Nanobody design against TonB

The target is the energy transducer TonB from Desulfovibrionaceae.

Target sequence: MPPSAHVGQGPAAPVPGRVGAFLAYEMDQVDQRPSIVRRSSVEYPSRARRRAIEGRVVVQLVVDTEGRARECRIRSAEPGGWFEEAALAAAEKMRFMPGRIKGKAVNTVVLVPFSFSLR

Starting nanobody, numbered sequentially: EVQLVESGGGLVQPGRSLTLSCAASGFTVSSSLMGWYRQAPGKQRELVAAIINDSTLYADSVKGRFTISRDNAKNSIYLQMNSLRPEDTALYYCAKLEPSLNVLSPDDDNDYWGQGTQVTVSS

A model of the two together, with the target as the first chain:
């Protein structure tokens, strides 16, 4: 074993993962996390409103280096079958300040929660 | 109390320049997510430019013509608008934006907005 195994090894550089067509970093790998700069209108589905159904959806997406939402997919929905389409439509229209590593914009995976409440 | 006061709007001819200013109080702009937005009559409010730390973002329609900047000593942000066009006519708002990706609701809004300054570009 080299005598410098503990001395010569610094933290490994972050390595992005593949998400669909993108190489993207996780939120804990970036120096500056993405921030919302354009919120989106979320349309309450009429059949959920008529039945007084409320819920939450978490959308996973990649914030690209231009701040656009890419590869939007449902991570979770409670209840399922009511709000997913509305949440995806809203997420795809959002704009973000991109994530950064050492001052350079990078693709970043984010989780965006949506809450559907009738109050 | 957070306050944002825009100034520098006016009537200008196409091709000319204007500088908008936003003086902030009640918080420090140096580490805040700040933005310029505009709203033309009958249209939705749209992002023009945003700044946090050393990062900036521009709407496609203004890239290369507009520049957002910050002066921490004056606790202010600016929008330099060059090569103005009639379609830039709008009420321009300064905003302090909530950077968090917490829960989003249809009516949730933790942003702070100024009253706006009018920019009119016409011959």
């Amino acid at each position: 074993m080299p005598p410098s195994a503990h001395v010569g090894q610094g933290p490994a550089a972050p390595v992005p993962g593949r998400v669909g067509a993108f190489l993207a970093y996780e939120m804990d790998q970036v120096d500056q996390r993405p921030s919302i700069v354009r919120r989106s209108s979320v349309e309450y589905p009429s059949r959920a409103r008529r039945r007084a159904i409320e819920g939450r959806v978490v959308v996973q997406l990649v914030v690209d280096t231009e701040g656009r939402a890419r590869e939007c997919r449902i991570r979770s929905a409670e209840p399922g079958g009511w709000f997913e389409e509305a949440a995806l439509a809203a997420a795809e229209k959002m704009r973000f300040m991109p994530g950064r590593i050492k001052g350079k914009a990078v693709n970043t995976v984010v989780l965006v929660p949506f809450s559907f409440s009738l109050r | 109390e957070v306050q944002l006061v825009e100034s520098g709007g006016g009537l200008v001819q196409p091709g000319r320049s204007l500088t908008l200013s936003c003086a902030a109080s009640g918080f420090t702009v140096s580490s805040s997510l700040m933005g310029w937005y505009r709203q033309a009559p009958g249209k939705q409010r749209e992002l023009v430019a945003a700044i946090i730390n050393d990062s900036t973002l521009y709407a496609d329609s203004v890239k290369g013509r507009f520049t957002i900047s910050r002066d921490n000593a004056k606790n202010s942000i600016y929008l330099q608008m060059n090569s103005l066009r009639p379609e830039d006519t709008a009420l321009y708002y300064c905003a302090k934006l909530e950077p968090s990706l917490n829960v989003l609701s249809p009516d949730d809004d933790n942003d702070y907005w100024g009253q706006g300054t009018q920019v009119t570009v016409s011959s």

All structures and outcomes here are computed predictions, not laboratory measurements.

Candidate 1. P99N replaces a CDR3 proline that brushes target P34, S35 and I36. The predicted effect is strongly negative, and the starting design remains the incumbent. The variant cannot be placed reliably on the target. A polar, more flexible residue may support the loop's shape less well.

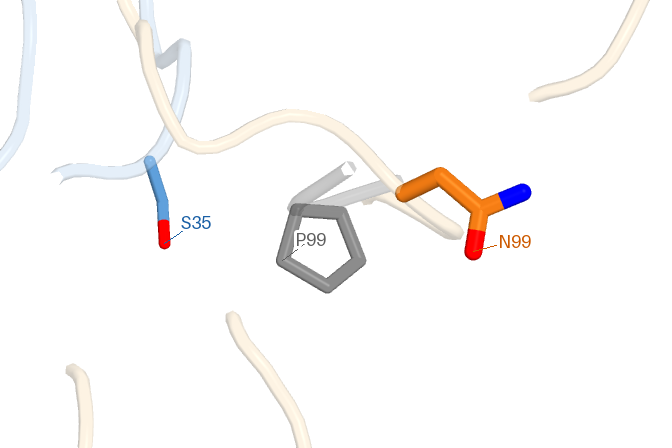
P99N overlaid on the earlier pose near target S35, with the old side chain gray, the new one orange and the target blue. Only one of the repeated predictions is pictured each time, with dashes for its possible hydrogen bonds; the discussion ignores those that don't recur across predictions.

Candidate 2. S55G removes a CDR2 side chain that hydrogen-bonds to target Q32 and R100 and rests against the latter. This is predicted to strengthen binding, and the candidate becomes the incumbent. Glycine only grazes target M97 and R100, but binder T56 gains a backbone hydrogen bond to R100, while binder L101 and V103 settle against target S35 and M94, respectively. Glycine's backbone freedom may let the turn seat better.

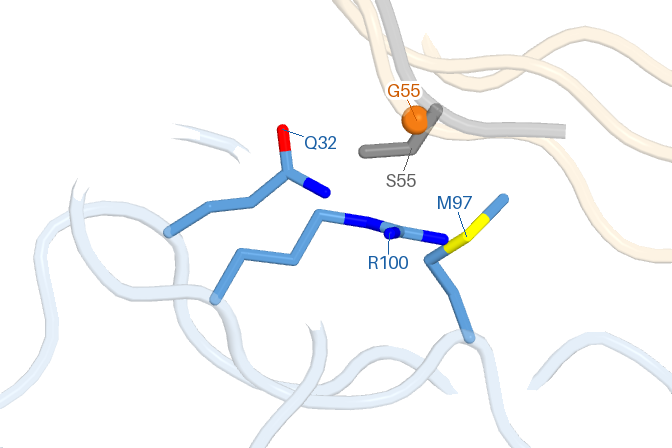
S55G with target Q32, M97 and R100.

Candidate 3. N53A shortens a CDR2 residue that hydrogen-bonds to target Q32. The result is a much poorer predicted binder and is dropped. Alanine makes no lasting contact, binder L57 loses its packing with target R95, and binder E98 loses a backbone hydrogen bond to target R39. The asparagine may help position the binder beyond its own contact.

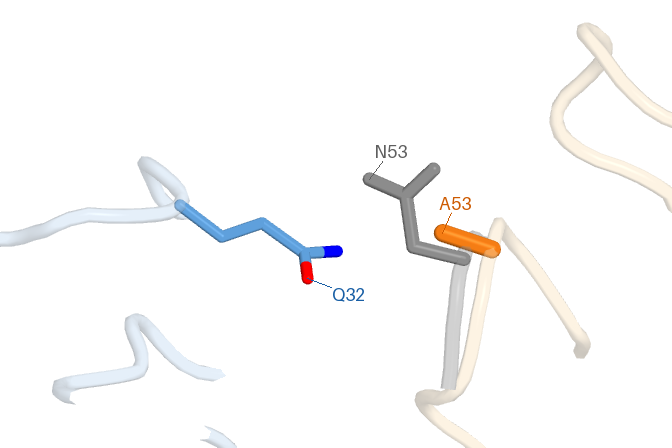
N53A beside target Q32.

Candidate 4. S100Y puts an aromatic ring where a CDR3 serine lightly touches target I36 and R39. It is predicted to diminish binding sharply, so serine stays. No dependable bound arrangement emerges, perhaps because the loop cannot accommodate that bulk in its binding conformation.

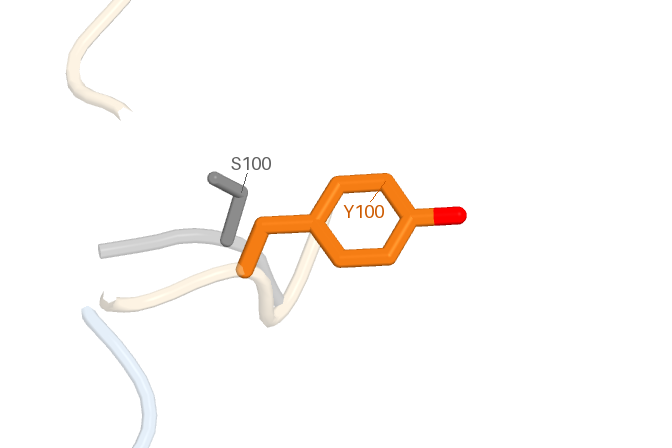
S100Y, with no target residue near enough to draw.

Candidate 5. I51R replaces a CDR2 isoleucine in marginal contact with target M97. The replacement is predicted to be highly deleterious and is discarded. The complex is too uncertain to read contacts from. This isoleucine usually faces a nanobody's core, so a long, charged side chain could disturb the fold beneath CDR2.

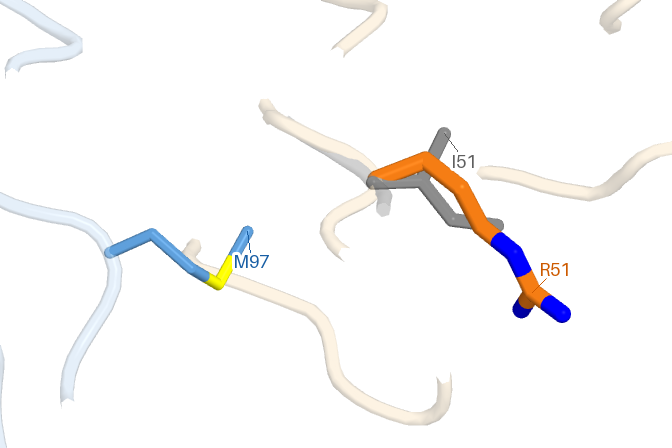
I51R overlaid on the earlier pose near target M97.

Candidate 6. Y58F/S100P alters a CDR2 tyrosine with a backbone hydrogen bond to target R95, along with the serine that skims target I36 and R39. The pair is predicted to weaken binding greatly, and neither is kept. The binder shifts, and neither new residue holds a contact. Binder E98 loses its backbone bond to target R39, and binder L101 leaves target M27 and S35. Proline may distort CDR3, but the two effects cannot be separated.

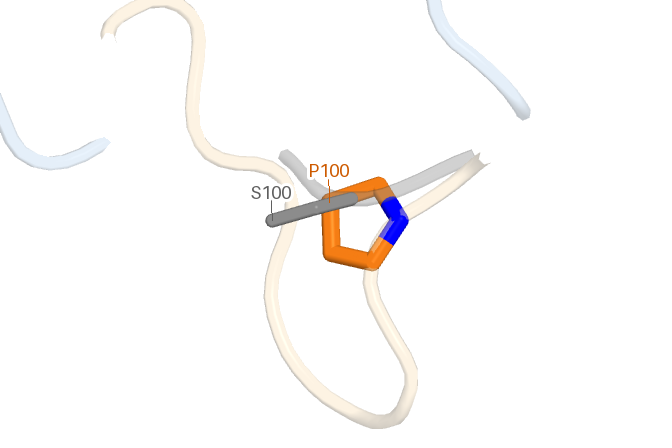
S100P, with no target residue within drawing distance.

Candidate 7. P99L/D107G changes two CDR3 residues: the proline grazing target P34 and S35, and an aspartate with no stable target contact. The predicted effect is positive, and both join S55G in the incumbent. Leucine only brushes target S35, and glycine holds no contact. Elsewhere, binder I52 gains packing with target Q32, and binder S100 and S105 gain hydrogen bonds to target R39 and V42, respectively. Binder E98 loses its backbone bond to R39, and binder L101 leaves target M27 and V110. The loop seems to resettle, though neither replacement can be credited alone.

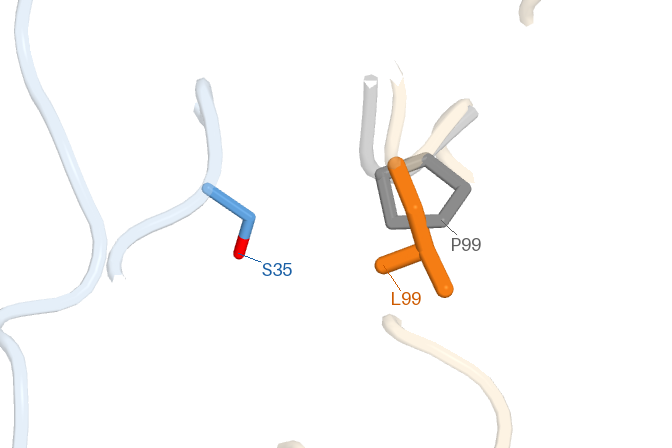
P99L beside target S35.

Candidate 8. I52N puts an amide in place of a CDR2 isoleucine lying against target Q32 and M97. This is a far poorer predicted binder, so the incumbent stands. Asparagine only skims target S35 and M97. Despite some new packing nearby, backbone hydrogen bonds to target R100 and R39 disappear, and binder D60 approaches the like-charged target E66. Hydrophobic contact here probably helps seat CDR2.

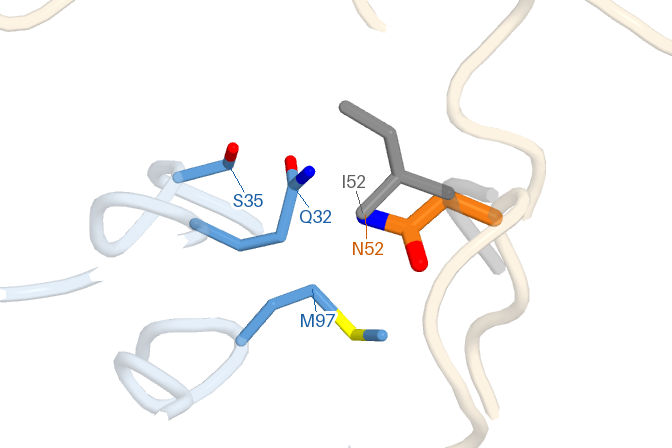
I52N with target Q32, S35 and M97.

Candidate 9. P106S replaces a CDR3 proline in light contact with target Y44 and S117. It is predicted to boost binding and is carried forward. The serine has no persistent partner, but binder E98 now packs against target R39 and binder V103 against target M94. Binder S105 gains a hydrogen bond to the backbone of target S115, giving up its contacts with target V42 and its backbone pairing with target S117. Removing the ring may let neighboring residues fit better.

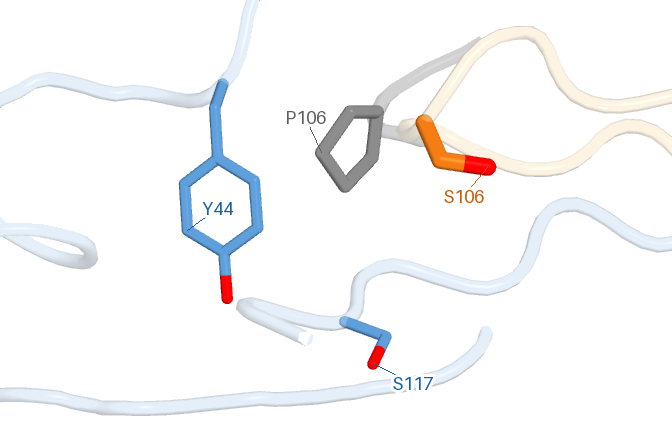
P106S with target Y44 and S117.

Candidate 10. G55S restores serine where the binder's glycine grazes target Q32, M97 and R100. The reversal is predicted to weaken binding, so glycine stays. Serine again bonds to and rests on target R100, and binder N53 bonds to target Q32, but packing is lost between binder I52 and Q32 and between binder E98 and target R39. The turn's flexibility apparently matters more than the added hydrogen bonds.

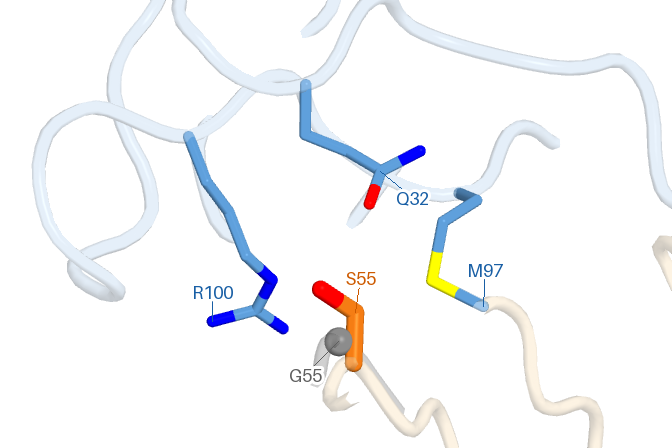
G55S with target Q32, M97 and R100.

Candidate 11. N53V/L57Y changes two CDR2 residues, an asparagine now only brushing target Q32 and a leucine resting on target M97. The predicted effect is strongly negative, and both are dropped. Valine finds no stable partner, while tyrosine spreads over target V37, F96 and M97. Binder I52 and E98 lose their packing with target Q32 and R39. Given N53A, losing asparagine could be enough to explain this, leaving tyrosine's own effect unknown.

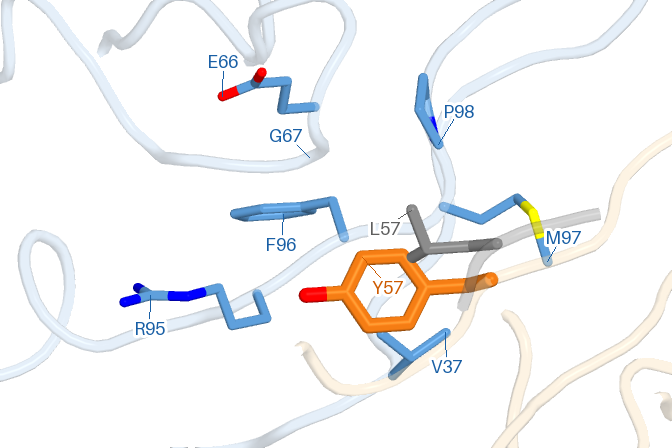
L57Y among target residues including V37, R95, F96 and M97.

Candidate 12. I52Q substitutes a longer amide for the binder isoleucine that contacts target Q32 and M97. It is predicted to be severely deleterious and is not kept. Glutamine hydrogen-bonds to and lies against target Q32 but gives up M97, while binder N53 and L101 gain contacts. With both amides faring badly, nonpolar packing against the methionine looks like the important feature.

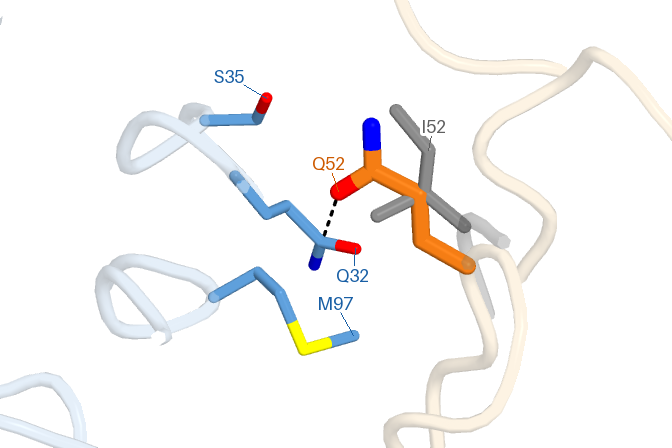
I52Q with target Q32, S35 and M97.

Candidate 13. L99T replaces the CDR3 leucine that lightly touches target S35. The candidate is a poorer predicted binder, and leucine is retained. Threonine touches S35 just as lightly, and binder N53 and L101 gain contacts with target Q32 and F96, so the contacts do not explain the decline. Together with P99N, it suggests a preference for a nonpolar residue.

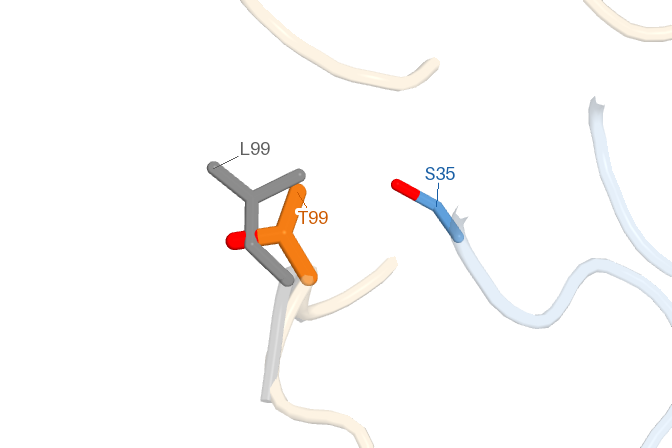
L99T beside target S35.

Candidate 14. S100D adds a negative charge where the binder's serine skims target I36 and R39. This is predicted to diminish binding, leaving the incumbent unchanged. Aspartate keeps those faint contacts without forming a salt bridge. Binder N53 gains a bond to target Q32, but binder E98 loses its packing with target R39. Another acid may unsettle an already acidic loop.

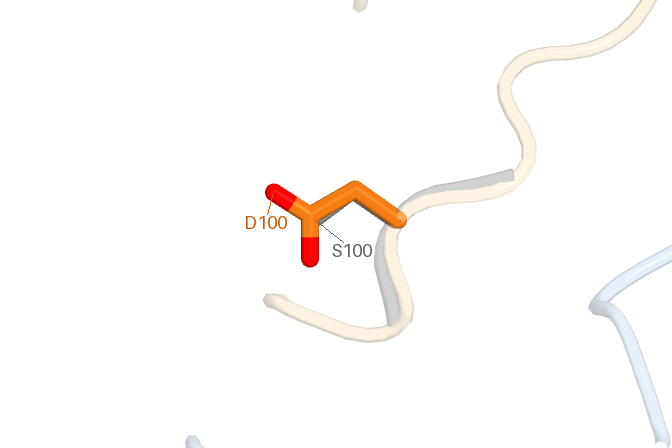
S100D, with no target residue close enough to show.

Candidate 15. V103W enlarges a CDR3 valine that sits against target M94 and F114 and pairs its backbone with target P113 and S115. It is predicted to weaken binding markedly and is rejected. Tryptophan keeps the pairing and the F114 contact, reaches target V42, A90 and F116, and hydrogen-bonds to the backbone of target S40. However, it leaves M94, and binder E98 stops packing against target R39. The large ring may strain the fit despite touching more surface.

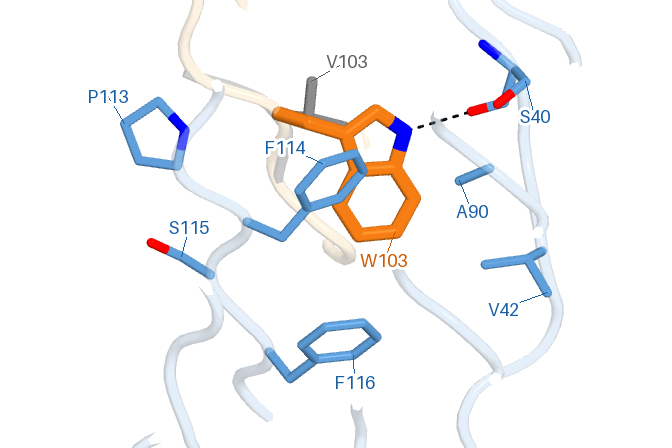
V103W with target S40, V42, A90 and P113 through F116.

The best design overall is candidate 9, carrying S55G/P99L/P106S/D107G. It is a far better predicted binder than the start, with a confidently modelled interface.

Final sequence: EVQLVESGGGLVQPGRSLTLSCAASGFTVSSSLMGWYRQAPGKQRELVAAIINDGTLYADSVKGRFTISRDNAKNSIYLQMNSLRPEDTALYYCAKLELSLNVLSSGDDNDYWGQGTQVTVSS

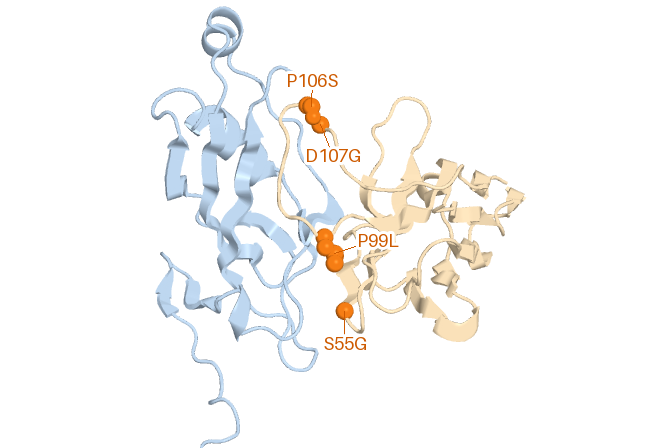
The final complex, with the target pale blue, the binder pale orange and side chains that differ from the start as orange spheres.

For this target, the predictions favor hydrophobic packing combined with backbone pairing. Binder L33, L47, A50 and L97 surround target V37, whose backbone bonds to binder Y37. Binder I52 and L57 cover target M97, and binder L101 lies against target S35 and I36. Binder V103 and S105 pair with the target strand around P113 and S115, while the acidic binder residues D60 and E98 form salt bridges with target R68 and R39, respectively.

In the binder, the predictions favor isoleucine at 51 and 52, asparagine at 53, glycine at 55, a small neutral serine at 100, a compact valine at 103 and serine over proline at 106. Leucine is favored at 99, although its gain over proline is seen only alongside D107G. They disfavor arginine at 51, polar residues at 52 or 99, bulk or negative charge at 100, and tryptophan at 103. Extra contacts alone are a poor guide, since the replacements predicted to help barely meet the target and seem to act by letting their neighbors fit.